# Shaping an antibody interface against a RadC-like protein

The target is the DNA repair protein RadC-like protein from Novosphingobium.

Target sequence: MLSRDFPPLLADMMGPLAREVLLIAYLDTHGHALGHVFLGGEDANAVHGRYRPLIAPALRLGAAGFLLAHNHPSGDPRPSAADIRATHGLQALGRALELEFADHLVVGGRQVTSMRACGLLGGRIERRRRAA

Starting antibody Fv, numbered sequentially along each chain: VH: EVQLVQSGAEVKKPGESLKISCKGSGYTFTDYQIAWVRQMPGKGLEWMGMIDLELSYSRYSPSFQGQVTISADKSITTAYLQWSSLKASDTAMYYCARSDGGDFETPDYWGQGTLVTVSS VL: DIVMTQTPLSSPVTLGQPASISCRSSQSVVFFDGKNLLSWLQQRPGQPPRLLIYKESNRFSGVPDRFSGSGAGTDFTLKISRVEAEDVGVYYCMQWFQYPLTFGGGTKVEIK

Structure prediction before any mutation:
Amino acid sequence: MLSRDFPPLLADMMGPLAREVLLIAYLDTHGHALGHVFLGGEDANAVHGRYRPLIAPALRLGAAGFLLAHNHPSGDPRPSAADIRATHGLQALGRALELEFADHLVVGGRQVTSMRACGLLGGRIERRRRAA
Amino acid sequence: EVQLVQSGAEVKKPGESLKISCKGSGYTFTDYQIAWVRQMPGKGLEWMGMIDLELSYSRYSPSFQGQVTISADKSITTAYLQWSSLKASDTAMYYCARSDGGDFETPDYWGQGTLVTVSS
Amino acid sequence: DIVMTQTPLSSPVTLGQPASISCRSSQSVVFFDGKNLLSWLQQRPGQPPRLLIYKESNRFSGVPDRFSGSGAGTDFTLKISRVEAEDVGVYYCMQWFQYPLTFGGGTKVEIK
Repeated sequence: MLSRDFPPLLADMMGPLAREVLLIAYLDTHGHALGHVFLGGEDANAVHGRYRPLIAPALRLGAAGFLLAHNHPSGDPRPSAADIRATHGLQALGRALELEFADHLVVGGRQVTSMRACGLLGGRIERRRRAA
Repeated sequence: EVQLVQSGAEVKKPGESLKISCKGSGYTFTDYQIAWVRQMPGKGLEWMGMIDLELSYSRYSPSFQGQVTISADKSITTAYLQWSSLKASDTAMYYCARSDGGDFETPDYWGQGTLVTVSS
Repeated sequence: DIVMTQTPLSSPVTLGQPASISCRSSQSVVFFDGKNLLSWLQQRPGQPPRLLIYKESNRFSGVPDRFSGSGAGTDFTLKISRVEAEDVGVYYCMQWFQYPLTFGGGTKVEIK
């Protein structure tokens, strides 16, 4: 299980960056990190159809799930419409591969937005974690 | 041809307001960022901040946050740098510069500069 | 903030001879895609700055091939293979790794 200190660490590392970076953390069945990948530049836009670099490490590590994080150089921590659409696509891909999509964190300046906490993960009819 | 044309030199007194301009031409203005850079007399370059015209946001260097306002009017392809109350220490040359946000990500084309002199 | 330190402060050079300018960043400017987010600018006397080199070693359009950039991580060098009279001016490095963007203090190149 990723610690409560994880979002502040992301804000310190990713918040000041002048360019976008995507972090993928691969998780075991207990939510502990098995490994991670950073994607920068054009690869940070992997959500528009370049899923192999994102998924291959999950399979190699025997991951049970994964978590995404990325930053907005604007300092705005709000997920964009494109962020939401990409997240739904990756949730569907994860579901097909029996990988749990844990969350998508958006870093803007010193703030971190959890898409799970904001109710932005998946469609409403697909909500399965009512008490989590 | 890409051009950034800045407004003319200004002579002001402390406490006065000022808004200087930077007009872009020869390119799609809203695809780029405009940065403002200060050069104090005899000194080097200082990045003050920028405005992203595609995504409509601004960022400031901490040294200039709250001291100036960066804005733009997309309809006339013009960016602005503005002070509400000038200080003598604001005497400097001010440049605007274009950044494409892509492979260059640093200012590529520069305006001619606007000299601002603030004296009592 | 990332501090950019340039040496030397002044570089008097005989016409036709090489010049070498150093820039050191207080932390790595290598982005996650492997690119060095560092650029070099030239400011001729009485003129605005102009871009020479971006992403450490790429010459901007119209920049003569006597200008070359090298380095990685925190240590970068701009070289002028044969200094010409038009190369007189102040040279700045600049990082685009994180906000605020920062410049080096400048290196003055002059003909002795």

Every structure and every effect on binding described here is a computational prediction, not a measurement.

## Around target P73

Against the target, light Y99W is predicted to make for a far worse binder than the starting design. Light Y99, in CDR-L3, forms a backbone-to-backbone hydrogen bond with target P16 and rests against target A18 and P73. With tryptophan there, the antibody has no reliable modelled placement. Tryptophan offers the same backbone groups, so the likely difficulty is fitting its larger ring system. The starting design remains the running best.

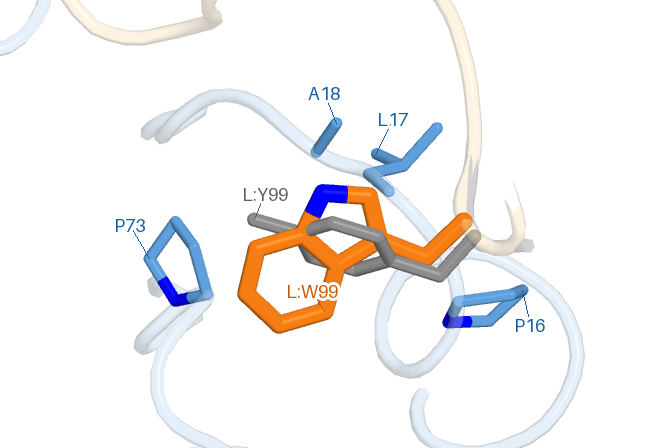
Light Y99W is laid onto the earlier design's pose, with the old side chain in gray, the new one in orange, and target P16, L17, A18 and P73 in blue. Each close-up shows one of several predicted models, with close polar atoms joined by dashes; the text goes by what most predictions agree on, which may be fewer bonds.

The heavy Q33Y variant is predicted to engage the target more strongly than the running best does. The glutamine, in CDR-H1, has no steady contact, and the tyrosine only grazes target P73 and S74. More happens nearby: heavy D52 now meets target S74, and heavy Y57 lies against target G75 and hydrogen bonds to its backbone. The new ring may help mainly by settling CDR-H2 against this target loop. Heavy Q33Y is carried forward.

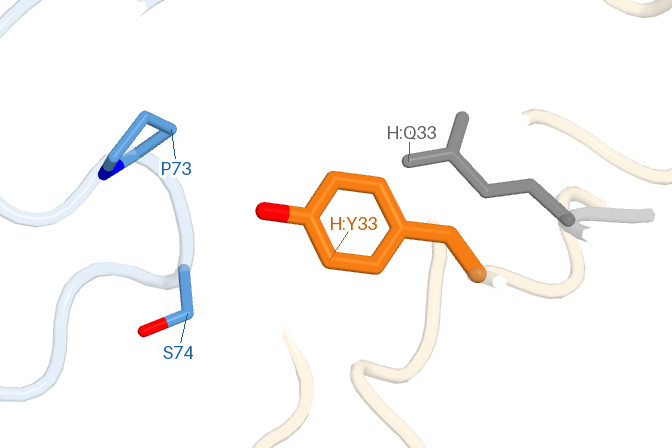
Heavy Q33Y is shown beside target P73 and S74.

## CDR-L1, CDR-H2 and the edge of CDR-L3

In the modelled complex, the light F31R variant binds far less favorably than the running best. Light F31, in CDR-L1, nestles among target L17, R19, E20 and G40, whereas the arginine variant finds no dependable pose. Target E20 might seem to invite a positive charge, but target R19 is also close, and even charged side chains have nonpolar stems that a ring can cover. Arginine probably gives up that flat packing surface while bringing like charges together.

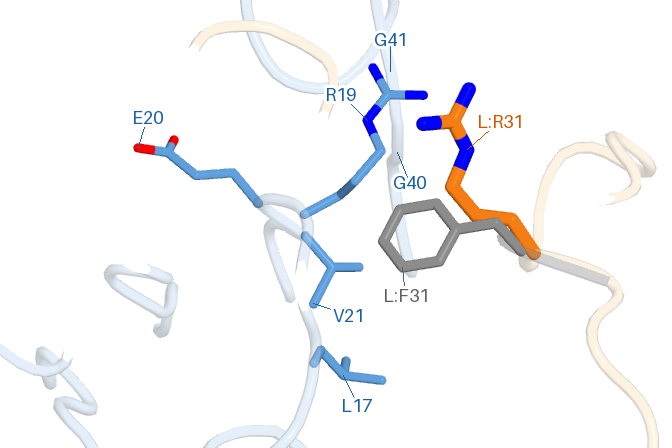
Light F31R is overlaid on the earlier pose, near target L17, R19, E20 and G40.

The predicted interface after heavy R59Y is much less stable. Heavy R59, in CDR-H2, hydrogen bonds to the backbones of target G15 and P73, linking segments that are distant in sequence. Arginine suits such a job because it is long and ends in a spread of donors for carbonyl oxygens. The tyrosine variant cannot be placed with confidence, plausibly because a rigid ring with a lone hydroxyl cannot make the same bridge.

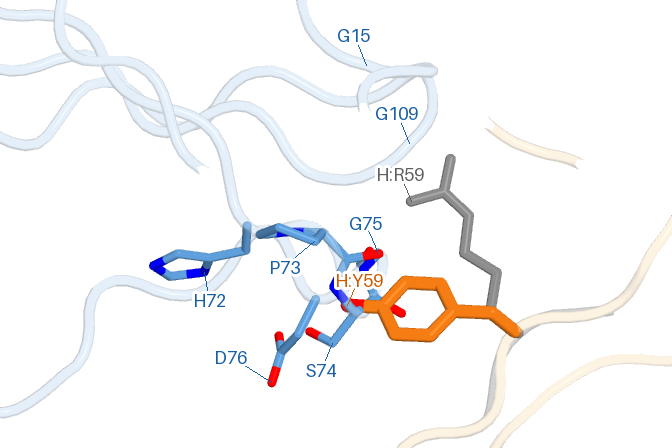
Heavy R59Y is laid onto the earlier pose, with target G15, P73, S74 and G75 among the residues drawn.

Our model suggests that light L101R severely hinders recognition of the target. The leucine, in CDR-L3, only brushes target A18, yet with arginine no convincing complex emerges. So faint a contact does not explain so large a loss. One possibility is that a long, charged side chain finds neither room nor a partner here, since a residue with little contact need not have free space around it.

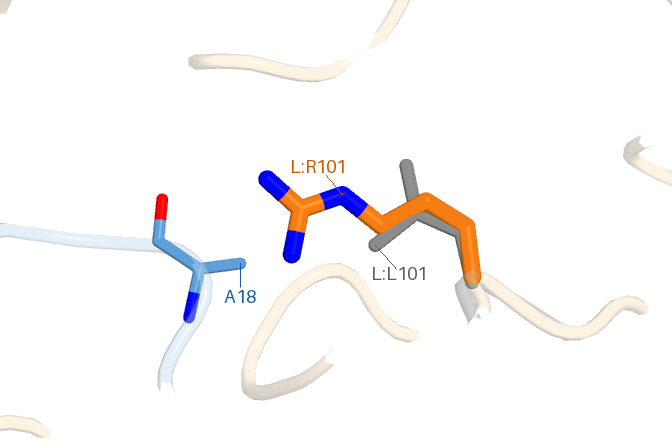
Light L101R is superimposed on the earlier pose next to target A18.

Against the target, light F32Q is expected to make for a far worse binder. The phenylalanine, in CDR-L1, covers target V21 and F38, a hydrophobic patch on the target's strands. Glutamine still reaches both, but light F31 loses contact with target L17 and E20, and light D33 with target G40. A polar amide is presumably a poor partner for this patch, and the neighboring losses suggest that the ring also holds the rest of CDR-L1 in place.

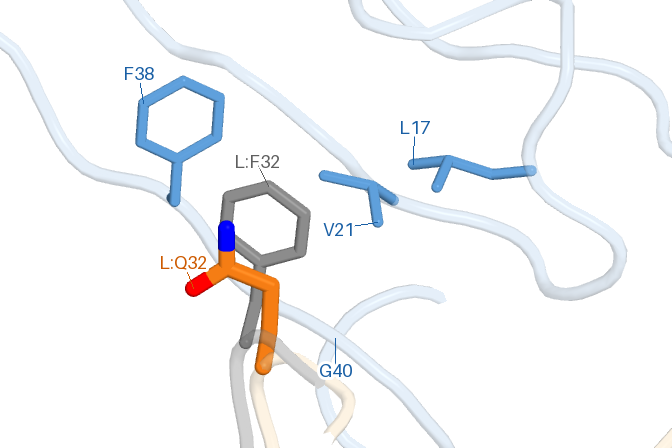
Light F32Q is shown with target L17, V21, F38 and G40.

The heavy R59H variant is computed to engage the target far less strongly than the running best does. In place of the arginine's hydrogen bonds to the backbones of target G15 and P73, there is no trustworthy pose to inspect. Histidine can donate hydrogen bonds, but it is shorter and usually neutral. Together with the tyrosine result, this suggests that the position depends on arginine's reach, its charge or both.

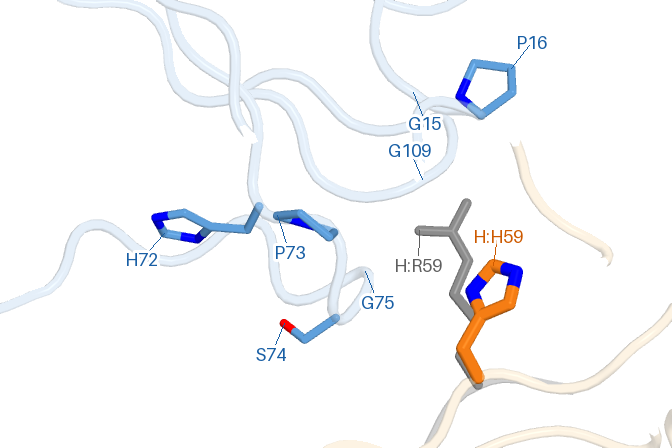
Heavy R59H is overlaid on the earlier pose, near target G15, P16, H72 and P73.

## Beside target R19 and D76

In the modelled complex, the light W96M variant binds more favorably than the running best. The tryptophan, in CDR-L3, leans on target R19, while methionine makes only glancing contact with target A18. Direct contact diminishes, so the contacts do not account for the gain. A slimmer, flexible side chain may let the surrounding loops sit more comfortably. Light W96M joins heavy Q33Y in the running best.

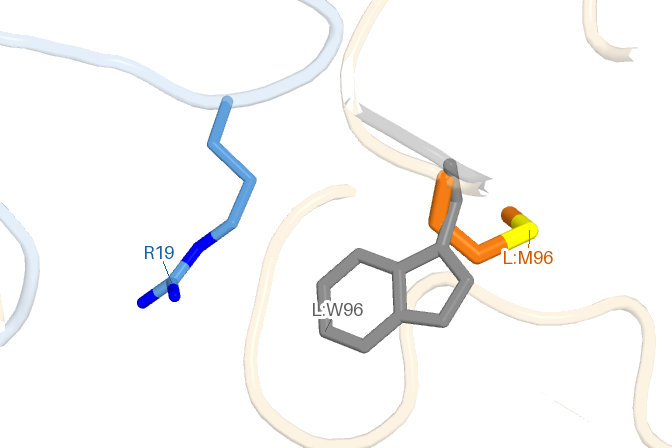
Light W96M is shown beside target R19.

The interface after heavy L55S is predicted to be more stable. In CDR-H2, both leucine and serine lie against target D76, and a small hydroxyl-bearing side chain is plausibly a better neighbor for a carboxylate than a bulky hydrocarbon is. No new hydrogen bond appears to confirm that reading, and heavy Y57 actually loses its bond to the backbone of target G75. Heavy L55S is carried forward with the earlier two replacements.

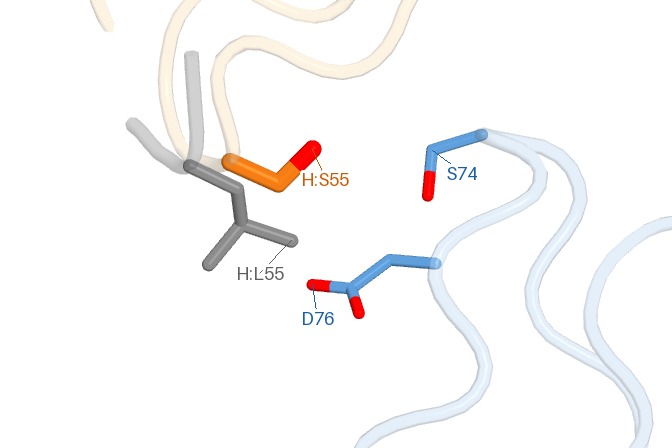
Heavy L55S is shown with target S74 and D76.

Our model suggests that heavy E105A has little effect on recognition of the target. This CDR-H3 glutamate forms a salt bridge with target R19 in the starting design, but in the running best it simply rests against that residue. Alanine just skims target A18, while heavy Y33 gains packing against target S74 and a hydrogen bond to its backbone. Either these changes offset each other or the glutamate contributes little. The running best keeps heavy E105.

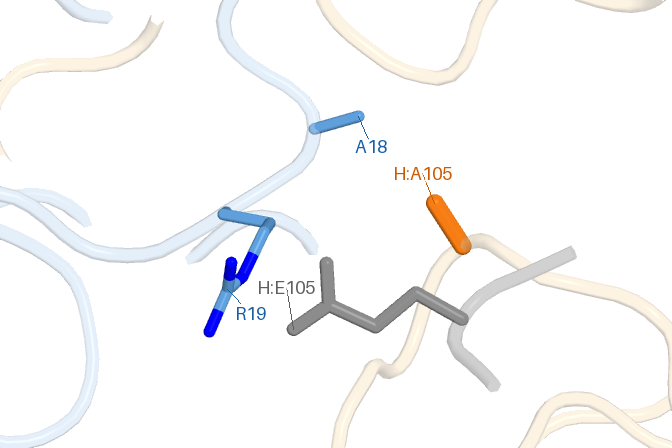
Heavy E105A is shown next to target A18 and R19.

## The target loops at P16, G40 and G75

Against the target, light Q98D makes for a far worse predicted binder. The glutamine sits against target P16, between light F97 and light Y99, whose backbones hydrogen bond to those of target A18 and P16, respectively. The aspartate variant yields no well-defined complex. Shortening the side chain and adding a charge beside a nonpolar proline ring may unsettle this closely paired stretch of CDR-L3.

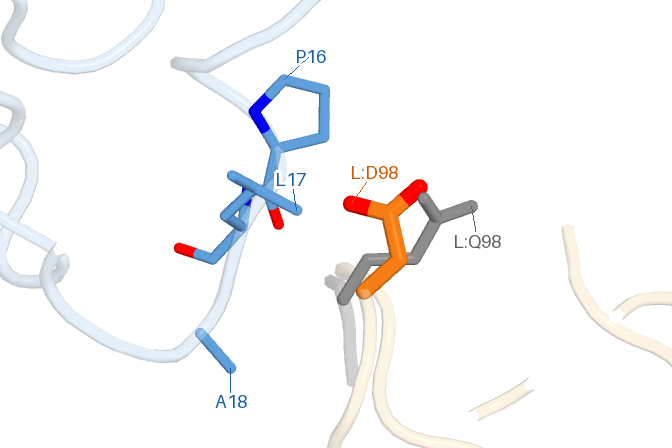
Light Q98D is laid onto the earlier pose beside target P16, L17 and A18.

The light D33Y variant is expected to engage the target much less strongly than the running best does. The aspartate, in CDR-L1, lies against target G40 and G41. Tyrosine instead reaches target D43, touching it and forming a hydrogen bond. Light F32 also gains contact with target L39 and G40, and heavy R59 with target G75. However, light F31 comes away from target L17 and E20, just as it does with light F32Q. The larger residue seems to shift CDR-L1, and the contacts lost apparently matter more than those gained.

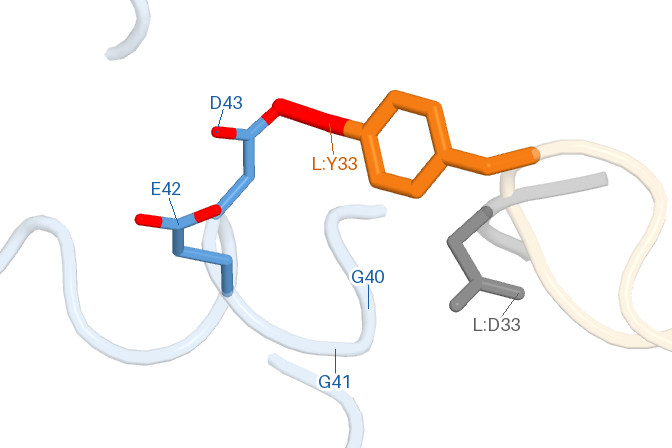
Light D33Y is shown with target G40, G41, E42 and D43.

In the computed complex, the heavy Y57H variant binds about as favorably as the running best. The tyrosine, in CDR-H2, stretches along target S74, G75, D76 and P77. Histidine covers only target G75 and D76 but hydrogen bonds to the backbone of that glycine, which heavy R59 now touches too. Broader packing appears to be traded evenly for a polar contact. The running best keeps heavy Y57.

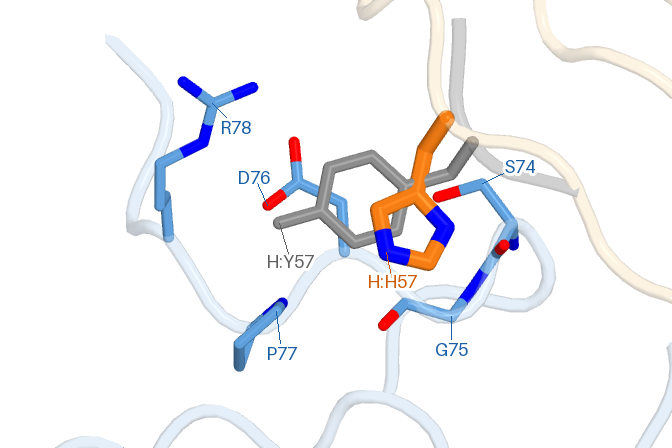
Heavy Y57H is shown along target S74, G75, D76, P77 and R78.

## CDR-L3 between target P16 and P73

The modelled interface after light Y99D is far less stable. In the running best, the tyrosine keeps its backbone hydrogen bond with target P16 and contacts target L17, A18 and P73. With aspartate, the antibody's position on the target becomes uncertain. The replacement removes the ring and would put a carboxylate among nonpolar side chains, where shedding its surrounding water is probably costly.

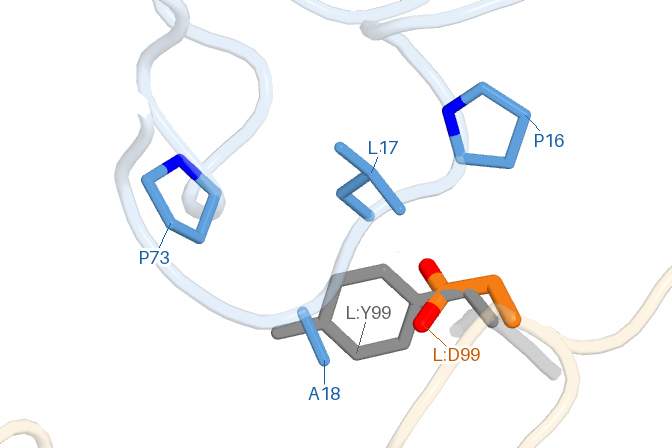
Light Y99D is overlaid on the earlier pose, with target P16, L17, A18 and P73.

Our model suggests that light Y99S hinders recognition of the target, though less severely than tryptophan or aspartate at this position. Serine preserves the backbone hydrogen bond with target P16 but gives up the packing against target L17, A18 and P73. Heavy S55 also loses contact with target D76, and light D33 with target G41. A new salt bridge between heavy D103 and target R19 does not make up the difference. The replacements at light 99 together suggest a site fitted to tyrosine: serine underfills it, tryptophan crowds it, and aspartate brings an unwelcome charge.

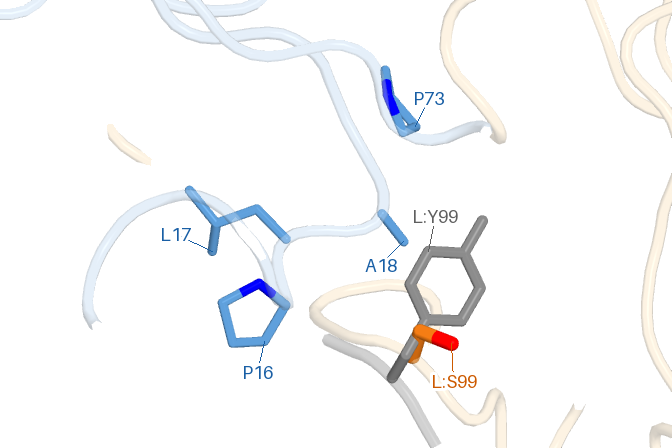
Light Y99S is shown with target P16, L17, A18 and P73.

## The interface as a whole

The best design overall carries heavy Q33Y/L55S and light W96M. It is predicted to bind far better than the starting design, and its interface is modelled with confidence.

Final sequence: VH: EVQLVQSGAEVKKPGESLKISCKGSGYTFTDYYIAWVRQMPGKGLEWMGMIDLESSYSRYSPSFQGQVTISADKSITTAYLQWSSLKASDTAMYYCARSDGGDFETPDYWGQGTLVTVSS VL: DIVMTQTPLSSPVTLGQPASISCRSSQSVVFFDGKNLLSWLQQRPGQPPRLLIYKESNRFSGVPDRFSGSGAGTDFTLKISRVEAEDVGVYYCMQMFQYPLTFGGGTKVEIK

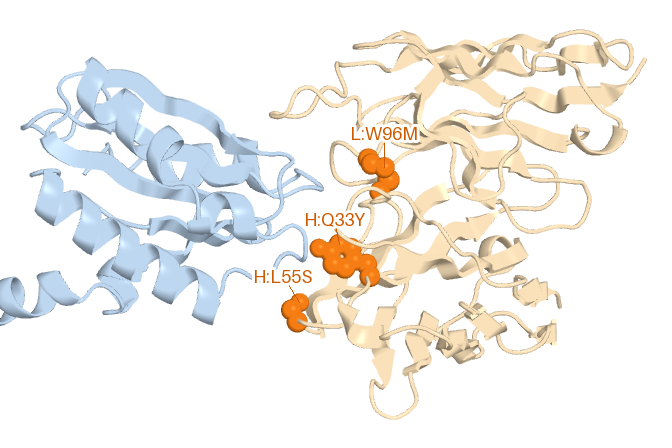
The whole final complex is shown with the target in pale blue, the antibody in pale orange, and the side chains of heavy Q33Y/L55S and light W96M as orange spheres.

The predictions favor a light chain that combines backbone pairing with aromatic packing. Light F97 and Y99 hydrogen bond through their backbones to the target loop spanning P16 to A18, with neutral glutamine preferred to aspartate between them. Tyrosine is the best residue tried at light 99. In CDR-L1, phenylalanine is favored at light 31 for target L17, R19 and E20, and at light 32 for target V21 and F38, followed by a compact aspartate at light 33.

On the heavy chain, the predictions favor arginine at 59 to bridge the backbones of target G15 and P73, tyrosine at 33 near target S74, and a small polar serine at 55 beside target D76. There is latitude at heavy 57, where histidine does about as well as tyrosine, and at heavy 105, where alanine does about as well as glutamate.

The predictions weigh against new charges at light 31, 98, 99 and 101, a polar residue at light 32, and a ring in place of heavy R59. They also disfavor excess bulk at light 33, 96 and 99, with methionine preferred to tryptophan at light 96. Above all, they favor keeping the CDR-L1 and CDR-L3 rings seated, even over gaining a hydrogen bond or salt bridge elsewhere.